Side-chain changes in a minibinder against a Streptomyces Lpp-LpqN domain-containing protein

Target, an Lpp-LpqN domain-containing protein from Streptomyces (possibly one domain of it): MDPMSTDPMSAEEIRAIELLRRVSYGRVATSMRAMPFVAPARHIVTEGCVLIRMHRGLGYHRACNGSVVAYGADNLSAGPEELWSVQFTGTARTVEPTAEQLAAFGTTPDTVDGEPYDPVYLRIDPQFVTLHTIDYPHTAAGSDPSATADPAKRQLHHVA

Starting binder, 94 residues: SARGLLLDLTTAMAAQFAASTKDPKERRVAQQAVRDLEAIADDPSLSDAERQRLIEQAIAKLERGFKATGSTSSLARNLLRALQKAAREYKANN

Predicted complex (target, then binder):
């Protein structure tokens, strides 16, 4: 009998998983007959895996189920703070969440693109995780003083 | 099906590493592994046993390439662990 295949995570992997907990949304990517697809998803991190929720009516779950996917999440729209992007690769499969997992996803949207939201859930076990950090020069000496008085101008919505 | 899944997984992880590593020597070694794995995927004449053997050879070649570049990065070790685990699990299930 092989031992449990629970290898210890590296410090980088632990940090990446912690960062995933800080955001609610990401994007799942996969291929369908060599055509790339990217779909938005709500995620939670639970017991060494990531669960995602998406709208069944868009059909993206069918391309993901039983397939290798990449999942990515980031805080790139958070402005000039410490910016990060996490990506992992794994195999996705459709699952039924437990009651506790459903509660962790929180409120379900009412509609998507004008049609009623119909949730579908997938589990992805991260098999290879990468973390990127991105630093902008935003508080350097000689910063433009006129930019500091307007909170709307300081709310950088993204630059990737 | 199941045989294509191992190739998709190993190729995706190697490509993710190549895009993420800060070491150009590691990047070049990983890009070669991606090409090796894609060549396996593109050859319709291979049996499942031949594919498994060639995937294992590609992983071993990648490991030797990292060693030859003097790589000590944790990312490279994580990649090798993930690839070797995927190949073991596929073999055990088939």
């Amino acid at each position: 009998m092989d031992p449990m295949s629970t290898d210890p995570m590296s410090a980088e992997e632990i940090r990446a998983i912690e960062l995933l907990r800080r955001v609610s949304y990401g994007r799942v990517a996969t291929s369908m007959r060599a055509m790339p697809f990217v779909a938005p998803a709500r995620h939670i991190v639970t017991e060494g895996c990531v669960l995602i929720r998406m709208h069944r009516g868009l059909g993206y779950h069918r391309a993901c189920n039983g397939s290798v996917v990449a999942y990515g999440a980031d805080n790139l729209s958070a402005g000039p703070e410490e910016l990060w992007s996490v990506q992992f690769t794994g195999t996705a499969r459709t699952v039924e969440p437990t009651a506790e997992q459903l509660a962790a996803f929180g409120t379900t949207p009412d509609t998507v693109d004008g049609e009623p939201y119909d949730p579908v859930y997938l589990r992805i076990d991260p098999q290879f995780v990468t973390l990127h950090t991105i630093d902008y020069p935003h508080t350097a000496a000689g910063s433009d003083p006129s930019a500091t008085a307007d909170p709307a101008k300081r709310q950088l919505h993204h630059v990737a | 099906s199941a045989r294509g899944l191992l190739l998709d997984l190993t190729t995706a992880m190697a490509a993710q590493f190549a895009a993420s590593t800060k070491d150009p020597k590691e990047r070049r070694v990983a890009q070669q592994a991606v090409r090796d794995l894609e060549a396996i995927a593109d050859d319709p004449s291979l049996s499942d046993a031949e594919r498994q053997r060639l995937i294992e050879q590609a992983i071993a070649k990648l490991e030797r390439g990292f060693k030859a570049t003097g790589s000590t990065s944790s990312l490279a070790r994580n990649l090798l662990r993930a690839l070797q685990k995927a190949a073991r699990e596929y073999k055990a299930n088939n």

The site combined a stretch of the target's strands, including Val68, Thr89, Gln127, Phe128, Thr130 and His132, with the loop and helix near its N-terminus. The starting binder met it with helices 1 and 4. All structures and outcomes here were computed, and none came from a binding measurement. Each design was made from the running best, and every change was to the binder.

1. Leucine 5 to serine, alanine 12 to asparagine, leucine 79 to methionine and glutamate 89 to histidine were predicted to give far worse binding than the starting design. Leu5 in helix 1 had rested on the target's Ser67, Val68 and Thr91, and Leu79 in helix 4 on its Phe128, while the other two positions only grazed the target. The variant had no reliable pose. Disturbing both leucines may have cost hydrophobic packing, but no single change could be blamed.

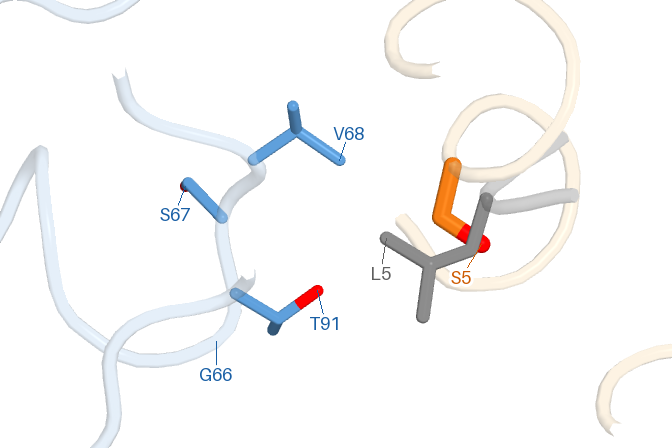
Leucine 5 to serine near the target's Gly66, Ser67, Val68 and Thr91, with the old side chain gray, the new one orange and target residues blue. In every panel, a dashed line is a polar contact in that particular model; the text follows the consensus of the predictions, so the two can differ.

2. With serine 74 to leucine and arginine 81 to histidine, both in helix 4, the binder was expected to hold the target far less tightly. Ser74 had only brushed the target's Glu12, but Arg81 had lain against its Asp7 and formed a salt bridge with its Glu13. Histidine is shorter and mostly uncharged, so it plausibly could not replace that bridge, though no dependable pose emerged to check this.

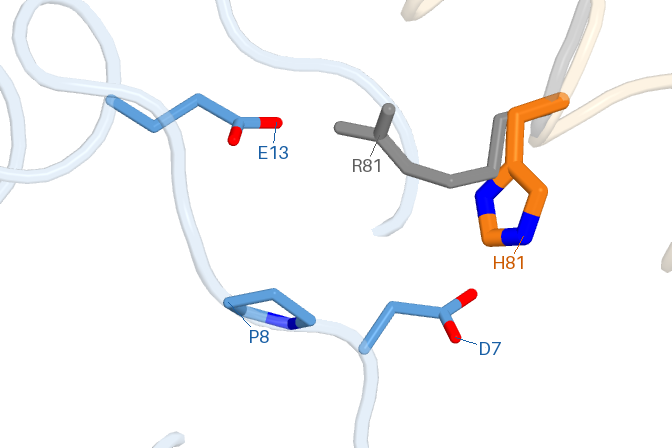
Arginine 81 to histidine, overlaid on the earlier pose, with the target's Asp7, Pro8 and Glu13.

3. Adding leucine 79 to valine and lysine 85 to histidine made predicted binding much weaker. Lys85 had hardly reached the target's Ser5, whereas Leu79 had pressed on its Phe128. Valine might have been too short to reach the ring, but the variant could not be placed with confidence, and the histidine may also have mattered.

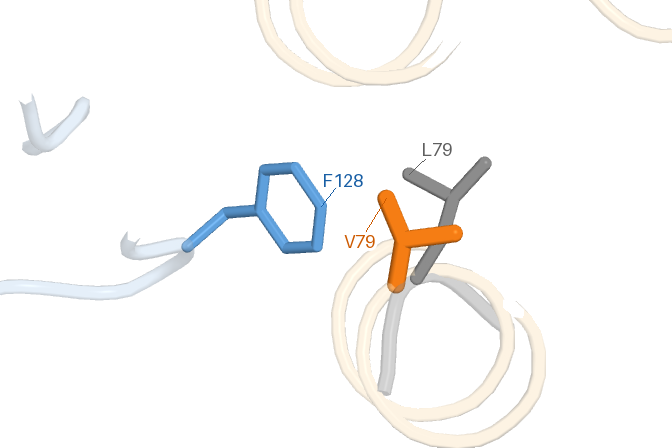
Leucine 79 to valine, overlaid on the earlier pose, with the target's Phe128.

4. Honestly, leucine 79 to isoleucine with alanine 82 to glutamine looked like a big step backward in the model, and the pose was again uncertain. Isoleucine keeps leucine's size but branches next to the backbone, so shape may have mattered against the target's Phe128. Alternatively, glutamine may have crowded the spot where Ala82 had just touched the target's Gln127.

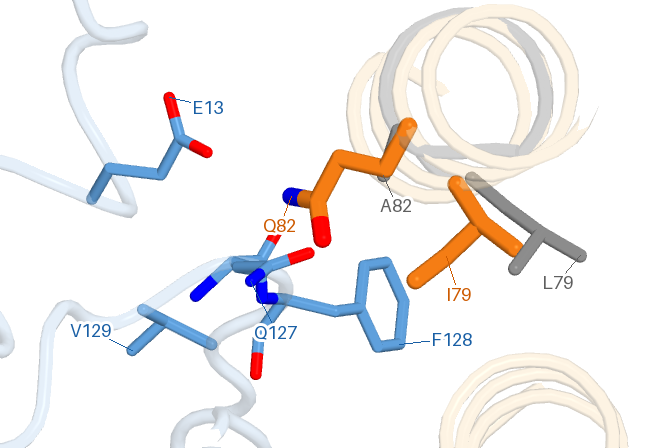
Leucine 79 to isoleucine and alanine 82 to glutamine, overlaid on the earlier pose, with the target's Glu13, Gln127, Phe128 and Val129.

5. The binder was changed by aspartate 8 to methionine, serine 20 to threonine, serine 74 to isoleucine and leucine 75 to valine. What followed was a severe predicted impairment, with no trustworthy pose. Asp8 had leaned on the target's Val68, Ser20 had hydrogen-bonded to its His132, and Leu75 had sat on its Phe128. Three of the new residues were beta-branched, which helices tend to disfavor, so that may have contributed.

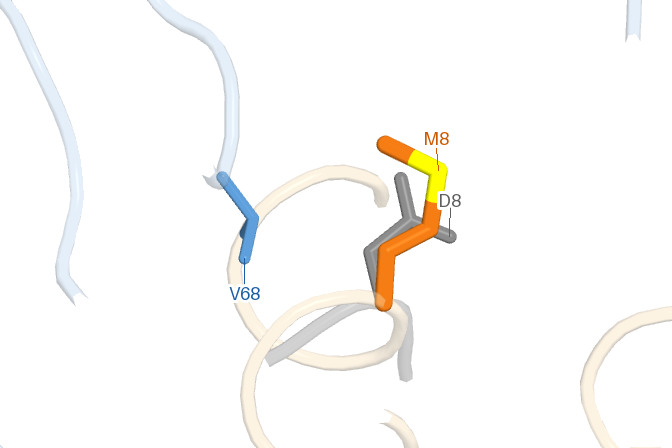
Aspartate 8 to methionine, overlaid on the earlier pose, with the target's Val68.

6. According to the prediction, phenylalanine 17 to glutamate with asparagine 78 to serine bound about as well as the running best, still the starting design. Phe17 and Asn78 had both touched the target's Phe128, and Asn78 had hydrogen-bonded to its Ser10. Neither replacement kept a steady contact, and the binder took a different pose, so the tie said little about their value in the original one. The changes were not kept.

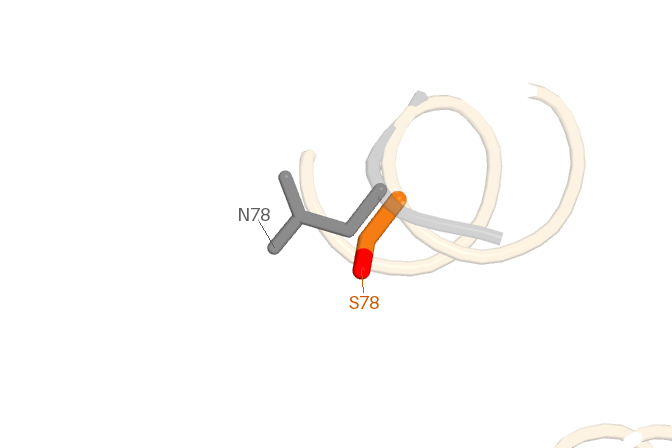
Asparagine 78 to serine, with the old binder overlaid on the new pose and no target residue near enough to draw.

7. With leucine 5 to glutamine and serine 20 to asparagine, both in helix 1, the binder was expected to hold the target more tightly. Gln5 gave up leucine's contacts with the target's Ser67 and Val68, stayed on Thr91, and hydrogen-bonded to the Gly66 backbone. Asn20 preserved serine's contact with the target's Thr130 and its hydrogen bond to His132. Elsewhere, binder Arg88 gained a salt bridge to the target's Asp7, while binder Gln16 lost its bond to the Phe128 backbone. A long polar side chain reaching exposed backbone was a plausible benefit, though untested alone. Both changes entered the running best.

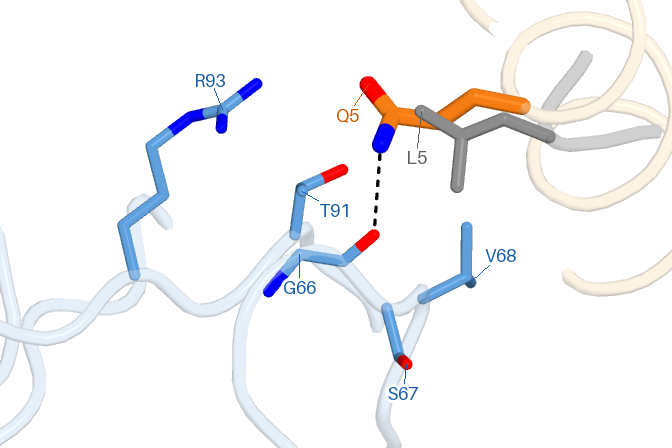
Leucine 5 to glutamine among the target's Gly66, Ser67, Val68, Thr91 and Arg93.

8. Adding aspartate 8 to tyrosine and phenylalanine 17 to methionine weakened modelled binding sharply. Tyr8 still met the target's Val68 and Met17 still met its Phe128, but binder Gln5 came off Thr91. The bulky tyrosine may have nudged helix 1, or methionine may have been a poor substitute for ring-against-ring packing. The contacts alone did not explain so large a drop.

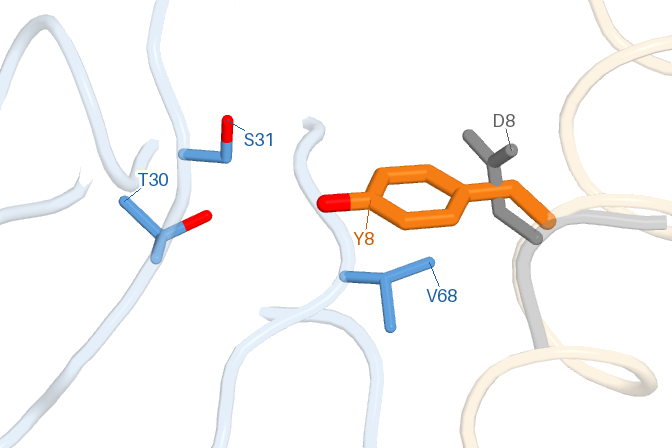
Aspartate 8 to tyrosine beside the target's Thr30, Ser31 and Val68.

9. Glutamine 57 to arginine with asparagine 78 to glutamine looked like a wash in the prediction. Position 57 in helix 3 had no lasting target contact either way. In the running best, Asn78 had hydrogen-bonded to the target's Ser10 and rested on its Glu13. The longer Gln78 kept Glu13, reached Phe128, and bonded to the Val129 backbone instead. Binder Arg88 lost its salt bridge to Asp7, so gains and losses may have cancelled. Neither change was kept.

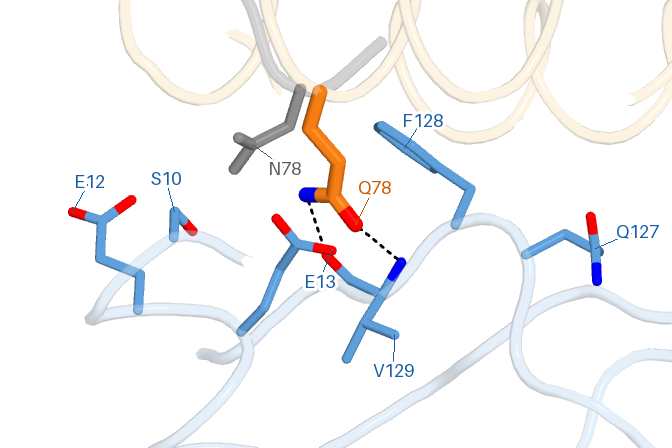
Asparagine 78 to glutamine with the target's Ser10, Glu12, Glu13, Gln127, Phe128 and Val129.

10. The changes were aspartate 8 to serine and leucine 75 to isoleucine, and the computed result was weaker binding. Ser8 remained on the target's Val68 and Ile75 on its Phe128. With the partners unchanged, the contacts offered no clear cause, though a less snug fit or the lost charge was possible.

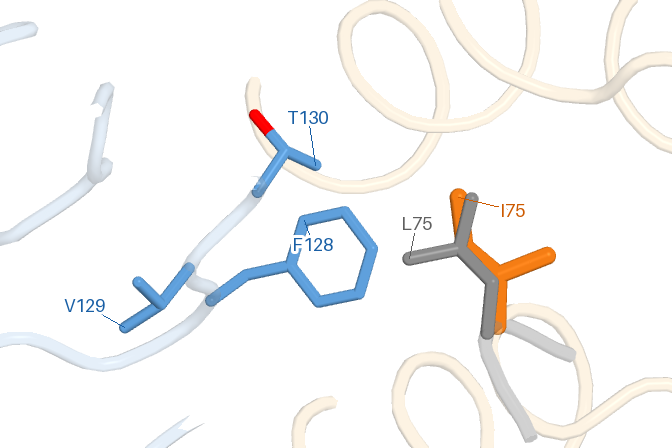
Leucine 75 to isoleucine beside the target's Phe128, Val129 and Thr130.

11. The prediction put glycine 65 to serine with asparagine 78 to glutamine roughly level with the running best. Position 65 in helix 3 made no steady contact before or after. As in design 9, Gln78 traded the target's Ser10 for Phe128 and the Val129 backbone, and binder Arg88 lost its salt bridge. The running best stayed as it was.

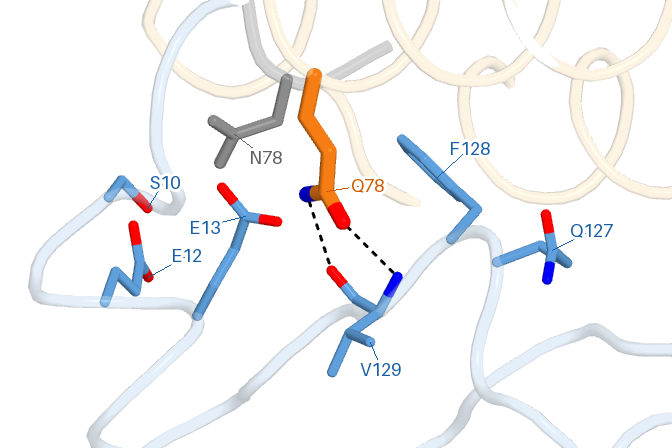
Asparagine 78 to glutamine near the target's Ser10, Glu13, Phe128 and Val129.

12. With serine 74 to alanine and arginine 88 to phenylalanine, the binder was expected to hold the target less tightly. Ser74 had skimmed the target's Glu12, and Arg88 had lain on its Met4 and paired with its Asp7. Neither replacement held a contact, although binder Asn20 settled against His132. Removing polar and positive groups beside this acidic stretch was a likely cost.

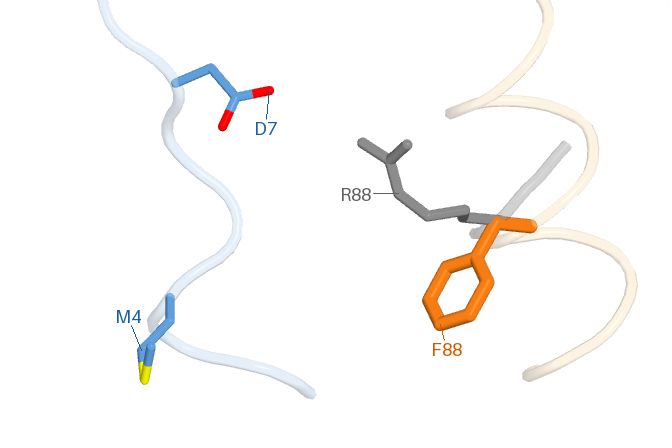
Arginine 88 to phenylalanine beside the target's Met4 and Asp7.

13. Adding alanine 12 to isoleucine and lysine 85 to arginine made predicted binding far weaker. Ala12 had only grazed the target's Val68 and Thr89, and Ile12 now pressed on Val68. Lys85 had brushed the target's Asp7, and Arg85 touched Asp2, Met4, Ser5 and Asp7 just as lightly. Binder Gln5 again left Thr91. Perhaps the larger isoleucine propped helix 1 away from the strands, though it was not tested alone.

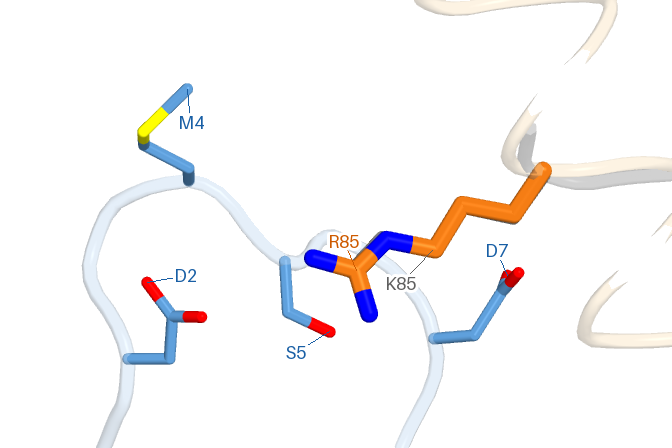
Lysine 85 to arginine near the target's Asp2, Met4, Ser5 and Asp7.

14. Arginine 3 to isoleucine with asparagine 78 to glutamine looked like an improvement in the model. Position 3 in helix 1 had no steady target contact in either form. Gln78 again swapped the target's Ser10 for Phe128 and the Val129 backbone, this time also packing against Val129, and binder Arg88 again lost its salt bridge. Since Gln78 had only tied in designs 9 and 11, the gain may have depended on Ile3 acting indirectly. Both changes were carried forward.

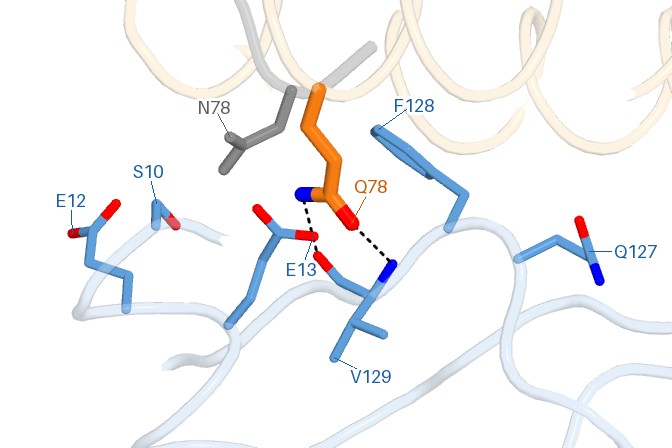
Asparagine 78 to glutamine alongside the target's Ser10, Glu13, Phe128 and Val129.

15. The binder was changed by glutamine 31 to glutamate, alanine 33 to phenylalanine, alanine 68 to arginine and threonine 72 to asparagine. What followed was an enhancement of predicted binding. These positions lay in helix 2, helix 3 and a loop, and none engaged the target steadily before or after, so the contacts did not explain the gain. An effect on the binder's own fold was possible. All four joined the running best.

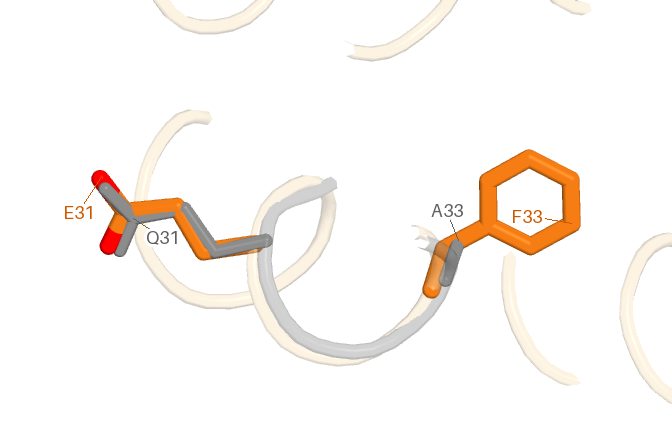
Glutamine 31 to glutamate and alanine 33 to phenylalanine, with no target residue near enough to draw.

16. According to the prediction, aspartate 8 to phenylalanine, phenylalanine 17 to methionine, leucine 75 to tyrosine and arginine 88 to tyrosine gave far worse binding than the running best. Phe8 stayed on the target's Val68 and Met17 on its Phe128. Tyr75 spread from Phe128 onto Thr130, and position 88 moved from the target's Met4 to Pro3. Binder Ser74 gained a hydrogen bond to the target's Ser10 and Gln78 packed on Val129, but Gln5 lost its bond to Gly66. As in design 8, a ring at position 8 together with Met17 coincided with a disturbed Gln5, suggesting that helix 1 sat less well.

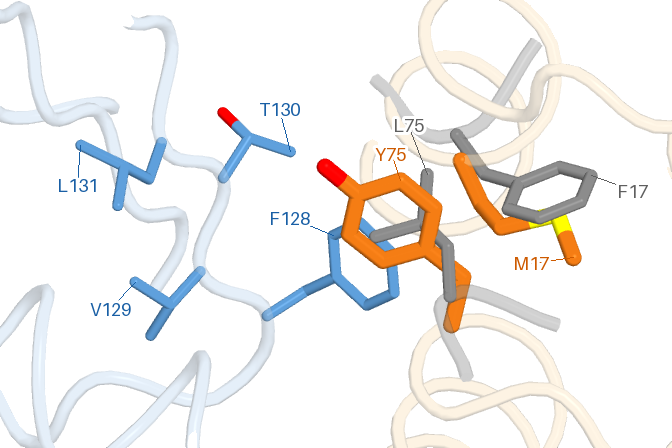
Leucine 75 to tyrosine and phenylalanine 17 to methionine with the target's Phe128, Val129, Thr130 and Leu131.

The best overall was design 15, which combined the changes from designs 7, 14 and 15. It was predicted to bind far better than the start, with a confidently modelled interface.

Final binder: SAIGQLLDLTTAMAAQFAANTKDPKERRVAEQFVRDLEAIADDPSLSDAERQRLIEQAIAKLERGFKRTGSNSSLARQLLRALQKAAREYKANN

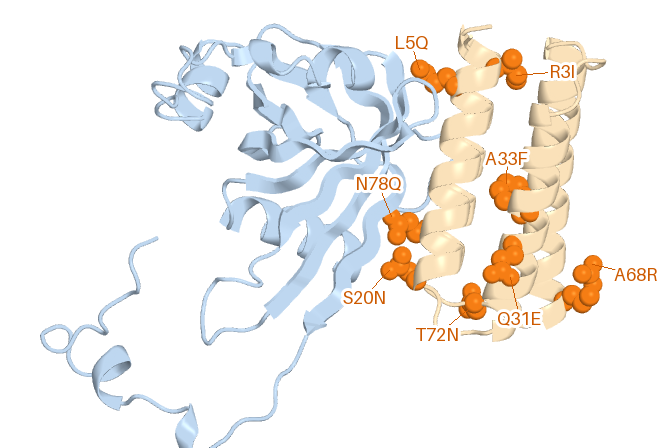
The final complex, with the target pale blue, the binder pale orange and side chains that differ from the start as orange spheres.

The predictions favored a hydrophobic cluster around the target's Phe128, made of binder Met13, Phe17, Leu75 and Leu79, with Leu9 nearby on the target's Val68 and Gln127. Around it they favored amide side chains that could hydrogen-bond to the target: Gln5 to the Gly66 backbone, Gln16 to Thr89, Thr130 and the Gln87 backbone, Asn20 to His132, and Gln78 to the Val129 backbone. The target's acidic N-terminal stretch was met by polar and positive groups, with binder Ser74 hydrogen-bonded to Glu12, Arg81 bridging to Glu13, and Arg88 lying on Met4.

The predictions disfavored designs that replaced binder Leu75 or Leu79, even conservatively, added bulk at positions 8 or 12, put methionine at 17, or gave up Arg81 or Arg88. Every change came with others, so these were patterns across designs, and no single residue's effect was isolated.